Designing a minibinder against a type VI secretion protein

The target is a type VI secretion protein from Alcaligenaceae: MSARWMAAALLAWPLAACAATSGQAGGQARGAQTEAQRLEKFAVSQCLMRAFPDTPVAADARRASGGYVELGSAPEDVYGQIVEVVQAYRAKPYRSKSGESLHVMQCLDLLNDPALQTLVEPYR

The starting binder has 67 residues in three helices: MSEELRRAARRFLDLYDSPGPDLDELRREAKEVLELLEAEFEENGEESEEARRLHRLAWYYVYIMSN

In silico complex, binder last:
């Protein structure tokens, strides 16, 4: 048996397993995302940006949306279509029993919107 | 990328990363970057992942974020 076979078998298995485990840490690194997931996160970021105008949250969401566009590969017109879906979804009333706004809940529930899911489905 | 494009990109990215940028200024810098990228693409095609990512980000600030 050649030294090539023995060395590869012994070194690859233990180190590869440790490296793979460490590579999965860090809570959904960008390398683990699908394009559909990036588009969904773009949509949520757009929703938050519009829900909290003139706040640090909006500034952060603006940068996050830019990041998902930068890292993505979807055609540019898809992002405009997603913004239209976000704007329409934002028109829905989201309020607590006491009448307080629930913008964060609304933007998370956007992930369940069939119009959004139709737009992102080709990128799964 | 040309040196002119690299300088424009640095100005845009520095403004992009700053706390609380003037959004009109950010859009103007993004537009300059976008125009330079499109001119270089017309002559040479997209060459690098860096240029592609910059193009997508500049496009976002010109057409999506500004409105």
């Amino acid at each position: 048996m050649s030294a090539r076979w023995m060395a590869a078998a012994l070194l690859a298995w233990p180190l590869a397993a440790c490296a793979a485990t460490s590579g999965q840490a860090g809570g959904q690194a960008r390398g683990a995302q699908t394009e559909a997931q990036r588009l969904e996160k773009f949509a949520v970021s757009q929703c938050l940006m519009r829900a909290f105008p003139d706040t640090p949250v909006a500034a952060d969401a603006r940068r996050a949306s830019g990041g998902y566009v930068e890292l993505g590969s979807a055609p540019e017109d898809v992002y405009g279509q997603i913004v239209e879906v976000v704007q329409a979804y934002r028109a829905k009333p989201y309020r607590s029993k006491s009448g307080e706004s629930l913008h964060v809940m609304q933007c998370l529930d956007l992930l369940n919107d069939p119009a959004l899911q139709t737009l992102v489905e080709p990128y799964r | 990328m040309s040196e002119e494009l690299r300088r424009a990109a640095r100005r845009f990215l520095d403004l992009y990363d700053s706390p609380g940028p003037d959004l009109d200024e950010l859009r103007r810098e993004a537009k300059e970057v976008l125009e330079l990228l499109e001119a270089e693409f017309e002559e040479n095609g997209e060459e690098s992942e860096e240029a592609r990512r910059l193009h997508r980000l500049a496009w976002y600030y010109v057409y999506i974020m500004s409105n």

The target site is mostly helical, with hydrophobic Phe42, Val69 and Tyr79, basic Arg62 and Arg63, acidic Glu70 and Glu76, and a loop from Gly72 to Ala74. The binder meets it mainly through helix 3. All structures and changes in binding here are computed rather than measured. Each design is made from the best so far, its parent, and residues belong to the binder unless marked as the target's.

We begin with Leu13→Arg in helix 1, where the leucine has no lasting hold on the target. This variant is predicted to bind more strongly, and it becomes the parent. Arg13 forms a salt bridge with target Glu70, so the gain likely comes from a longer, positive side chain reaching a carboxylate that leucine cannot use.

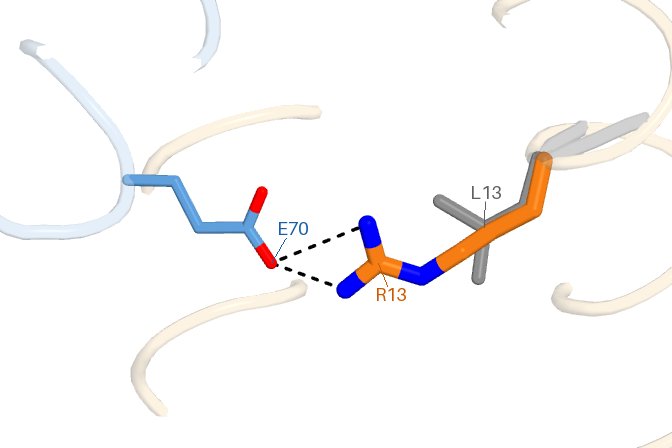
Leu13→Arg beside target Glu70, with the old side chain gray, the new one orange and the target's residues blue. The close-ups each come from a single predicted structure, whose polar contacts are dashed; some don't hold up in repeat predictions, and the text doesn't count them.

Glu42→Lys reverses a charge on helix 2 that makes no stable target contact. We'd expect binding on par with the parent's, and the parent stays. The lysine finds no partner either, which may be why its charge matters little.

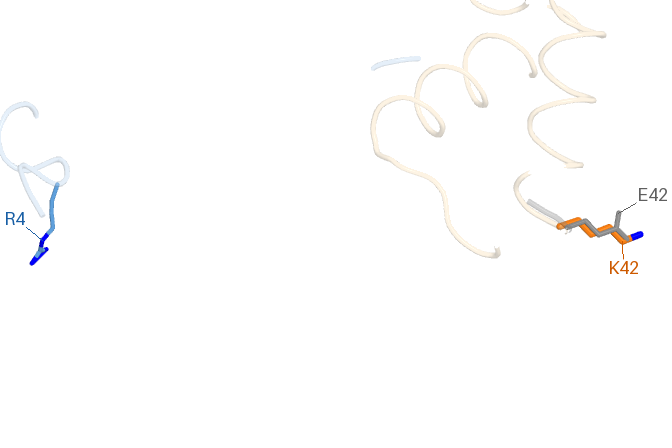
Glu42→Lys, shown with target Arg4.

Arg53→Glu changes a helix 3 residue that lies against target Glu70. Predicted affinity is diminished. The new glutamate still touches Glu70, placing negative charges close together, and they presumably repel.

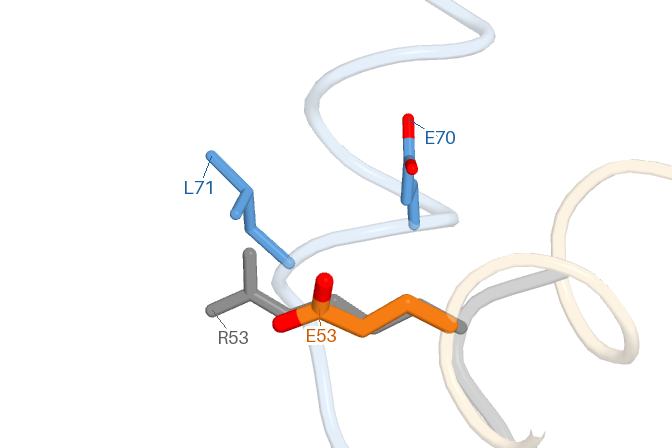
Arg53→Glu with target Glu70 and Leu71.

Pro21→Leu alters the loop between helices 1 and 2, where the proline rests against target Arg62. This design is expected to bind less strongly. Leucine keeps that contact, so the cause is unclear, though proline's rigidity may help shape the loop.

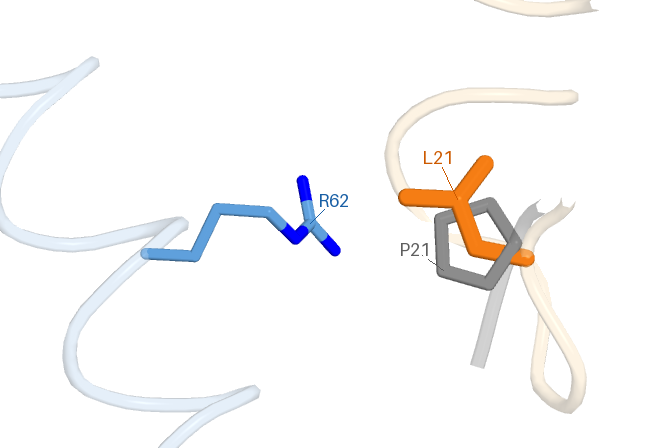
Pro21→Leu beside target Arg62.

Arg56→Val replaces a helix 3 arginine that hydrogen-bonds to the backbone of target Val69, Gly72 and Ala74 and to target Tyr79, while lying along target Gly72 and Ser73. We'd expect binding to be far weaker than the parent's. The complex cannot be modelled reliably, but a short, nonpolar valine has no way to supply those hydrogen bonds, a likely cause of the loss.

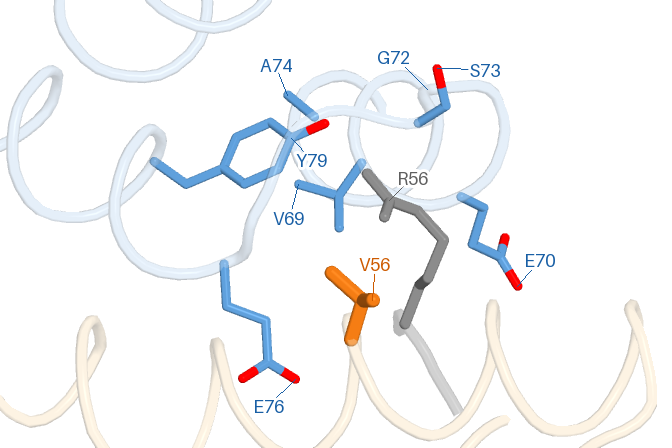
Arg56→Val with target Val69, Gly72, Ser73, Ala74 and Tyr79.

Leu37→Phe enlarges a helix 2 residue that does not consistently touch the target. Modelled affinity falls. Phenylalanine makes no steady contact either. Elsewhere, Trp59 and Ile64 gain contact with target Tyr79, and Tyr60 trades a hydrogen bond to target Ser65 for one to the backbone of target Arg62. These shifts do not readily explain the result.

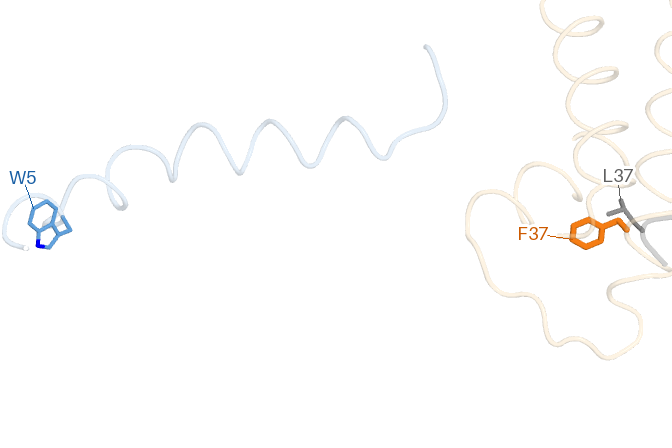
Leu37→Phe, shown with target Trp5.

Arg56→Asn puts a small amide in place of the arginine that engages the target's loop and its Tyr79. The variant is predicted to bind much less strongly. Asparagine still hydrogen-bonds to the backbone of target Val69 and Gly72, but misses target Ala74 and Tyr79. Polarity alone seems insufficient without arginine's reach and charge.

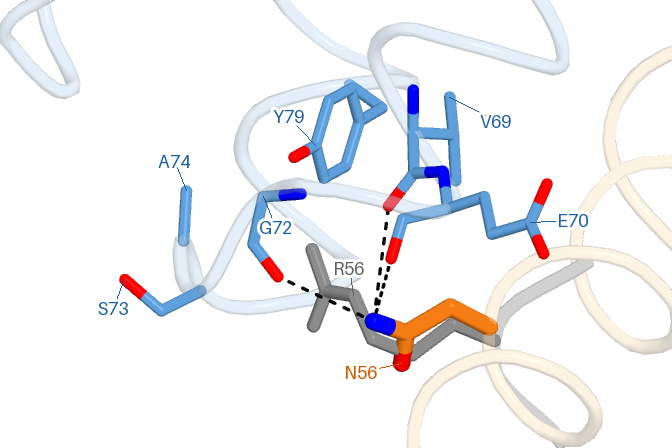
Arg56→Asn with target Val69, Gly72, Ala74 and Tyr79.

Arg13→Tyr/Arg56→Ala changes both the partner of target Glu70 and the residue bonded to the target loop. We'd expect far weaker binding, and no dependable placement of the binder emerges. The replacements cannot be separated here, although the earlier designs suggest that losing Arg56 could be enough.

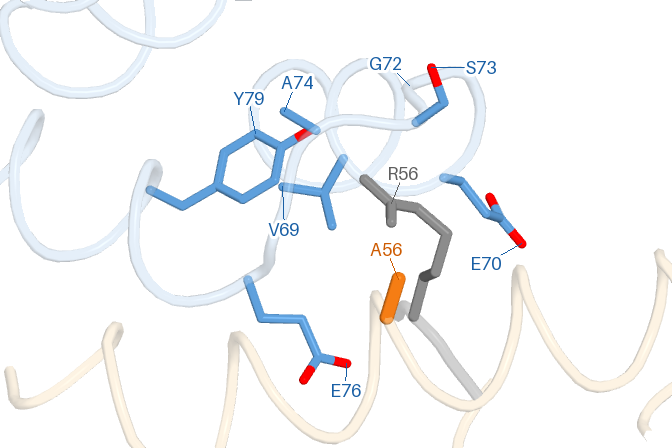
Arg56→Ala from the paired replacement, with target Val69, Gly72, Ala74 and Tyr79.

Tyr16→His changes a helix 1 ring that leans on target Arg63 and hydrogen-bonds to the backbone of target Arg63 and Gly67, while its own backbone bonds to target Arg62. Predicted affinity improves greatly, and this becomes the parent. Histidine keeps the Arg62 bond and the packing against Arg63, but gives up the other bonds, and Tyr60 loses its bond to target Gln46. Meanwhile Arg56 and Trp59 gain contact with target Val69, and Trp59 with target Tyr79. The smaller ring may let helix 3 settle more snugly.

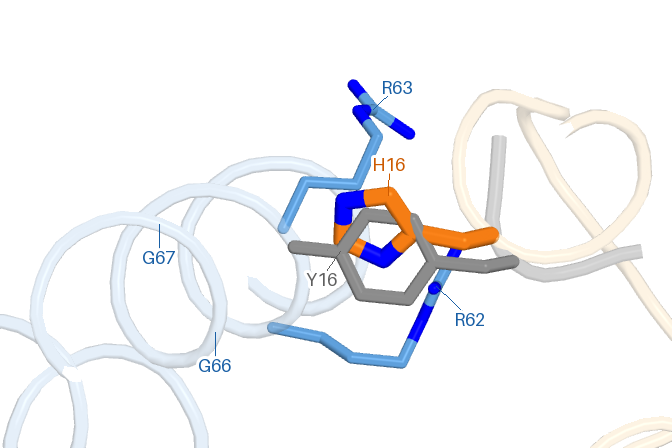
Tyr16→His with target Arg62, Arg63, Gly66 and Gly67.

Arg28→Glu reverses a helix 2 charge away from the interface. It is predicted to bind about as strongly as the parent, which is kept. The binder shifts on the target, but the glutamate also has no partner, consistent with a tolerant position.

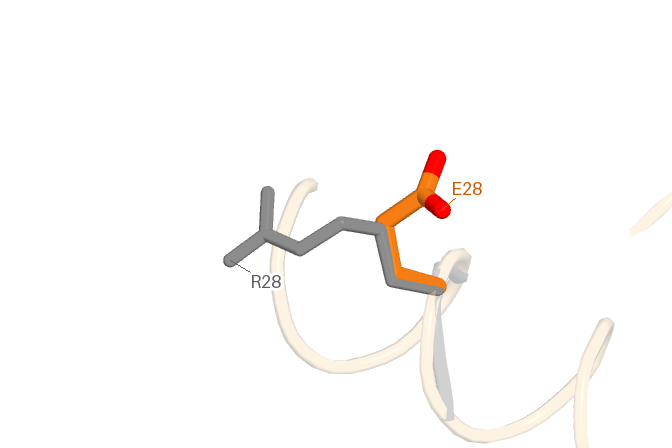
Arg28→Glu, with no target residue near enough to draw.

Asp14→Glu/Asn67→Met alters helix 1 and the C-terminal residue, neither old side chain having a regular target contact. We'd expect binding to be stronger than the parent's, and both replacements are carried forward. Glu14 remains unengaged, whereas Met67 lies against target Gly80 and Val83, and Ile64 picks up target Phe42. Added hydrophobic contact is a plausible reason, though neither replacement is tested alone.

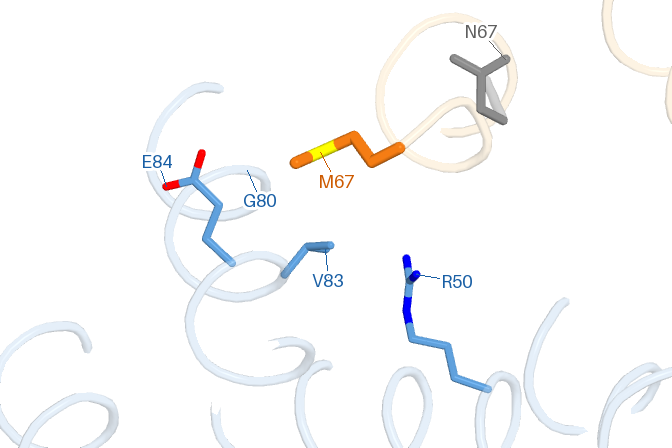
Asn67→Met with target Arg50, Gly80, Val83 and Glu84.

Val62→Ala/Met65→Val shortens two helix 3 side chains. The valine has no steady partner, while the methionine touches target Met49 and Arg62. Computed affinity is diminished. Val65 keeps Arg62 but no longer reaches Met49. His16 and Ser18 also lose contacts around target Arg62, and new ones from Leu23, His55 and Tyr60 apparently do not compensate. Either replacement could contribute.

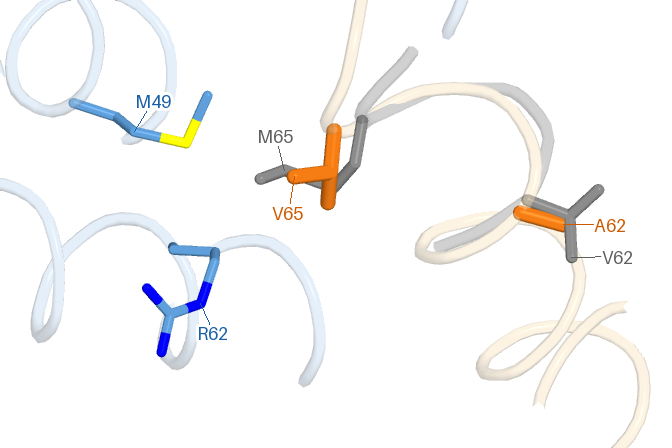
Val62→Ala/Met65→Val with target Met49 and Arg62.

Leu57→Lys puts a charge on helix 3 where leucine sits against target Gly66 and Glu70. The variant is predicted to bind less strongly. Lysine forms a salt bridge with Glu70 but leaves Gly66, while Arg13 loses its own bridge and His16 lets go of target Arg62 and Arg63. The lysine seems to compete for a carboxylate that is already paired, at the expense of packing.

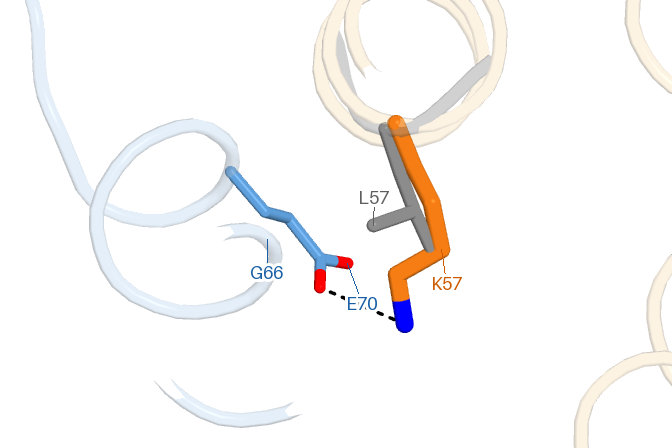
Leu57→Lys with target Gly66 and Glu70.

Glu35→Arg reverses another helix 2 charge that lies clear of the target. We'd expect binding to match the parent's, so the parent stands. The backbone of Met67 gains a hydrogen bond to target Arg50, but Arg35 itself appears too distant to matter.

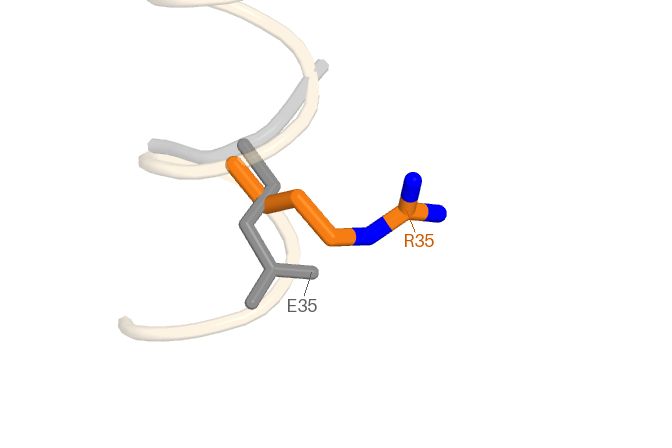
Glu35→Arg, with no target residue within drawing range.

Pro21→Val/Trp59→Phe changes the proline beside target Arg62 and a helix 3 tryptophan that covers target Val69, Glu76 and Tyr79, hydrogen-bonding to Glu76. Predicted affinity is retained, and the parent is unchanged. Val21 only grazes Arg62, and Phe59 keeps just the packing against Glu76. Ile64 loses target Phe42, but Tyr60 regains its bond to target Gln46, perhaps offsetting the losses.

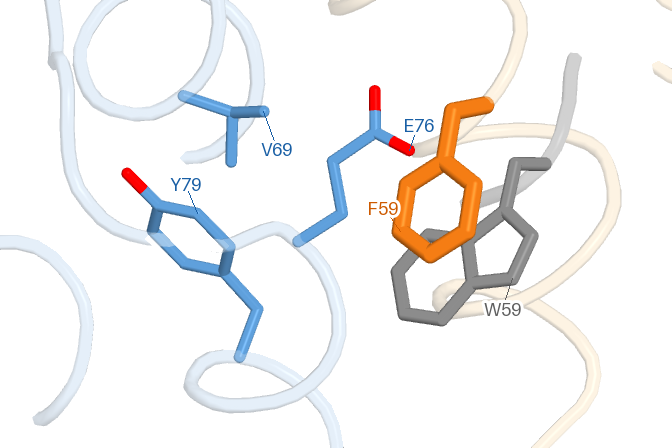
Trp59→Phe from the paired replacement, with target Val69, Glu76 and Tyr79.

Trp59→Phe alone shrinks the same ring over target Val69, Glu76 and Tyr79, leaving Pro21 in place. It is expected to bind about as strongly as the parent and is not adopted. The helix 3 contacts change just as in the paired design, so the indole's hydrogen bond seems dispensable. The comparison also suggests that valine at position 21 costs little, so proline's rigidity cannot by itself explain the leucine result.

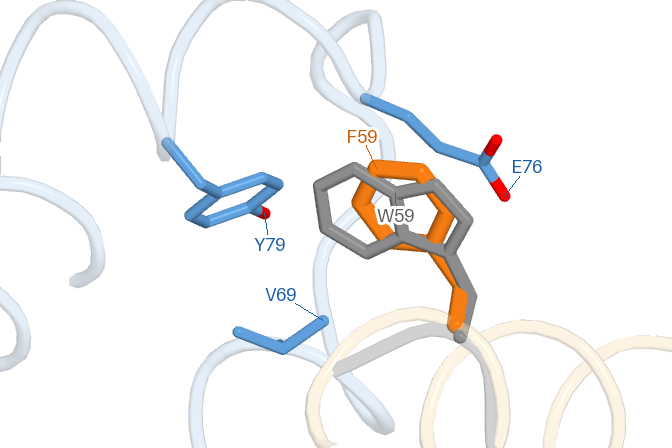
Trp59→Phe alone, with target Val69, Glu76 and Tyr79.

Arg56→His places an imidazole where arginine bonds to target Tyr79 and the backbone of target Val69, Gly72 and Ala74. We'd expect weaker binding than the parent's. Histidine keeps the Val69 and Gly72 bonds and touches target Glu70, but like asparagine it misses Ala74 and Tyr79. Arg52 also loses its bond to the backbone of target Gly72. Again, arginine's long, charged side chain seems best able to span the site.

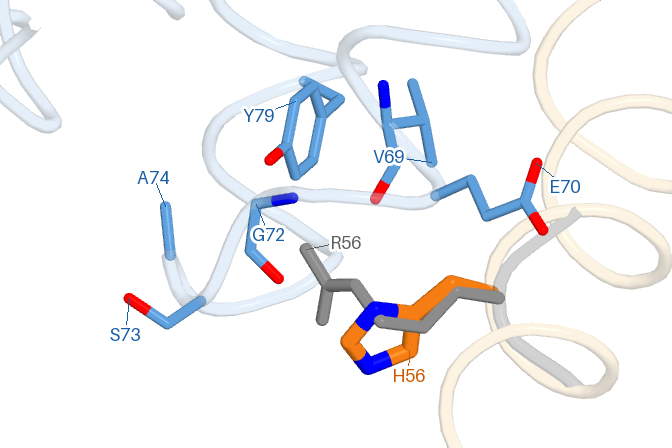
Arg56→His with target Val69, Glu70, Gly72, Ala74 and Tyr79.

The best design overall carries Leu13→Arg/Asp14→Glu/Tyr16→His/Asn67→Met and is predicted to bind far more strongly than the start, with a confidently modelled interface: MSEELRRAARRFRELHDSPGPDLDELRREAKEVLELLEAEFEENGEESEEARRLHRLAWYYVYIMSM

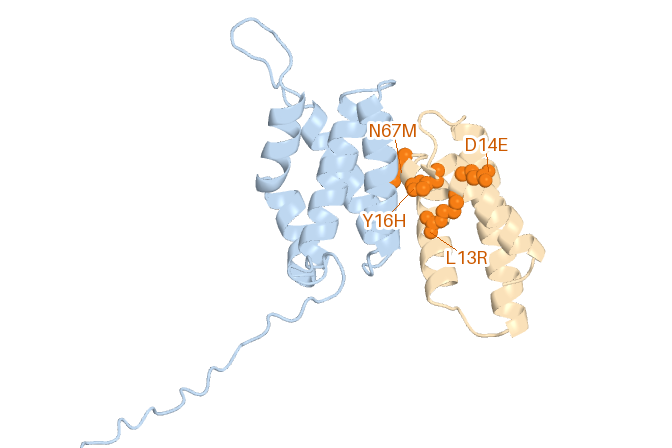
The final complex, with the target pale blue, the binder pale orange and the side chains that differ from the start as orange spheres.

Against this target, the predictions favor a binder anchored by Arg56, which reaches both the backbone around the target loop and target Tyr79. Every replacement tried there lowers predicted affinity. The rest of helix 3 supplies a broad, largely hydrophobic face: Leu57 over target Gly66, Tyr60 and Ile64 around target Phe42, Met65 reaching target Met49, and an aromatic ring at 59, where tryptophan and phenylalanine serve about equally. Met67, introduced together with Glu14, extends that face to target Val83.

On helix 1, the predictions favor arginine at 13 to pair with target Glu70, and histidine over tyrosine at 16 beside target Arg63. They argue against an acid at 53, a competing lysine at 57, trimming 62 and 65 together, and, for less clear reasons, leucine at 21 or phenylalanine at 37. Charge reversals at 28, 35 and 42 on helix 2 make little predicted difference.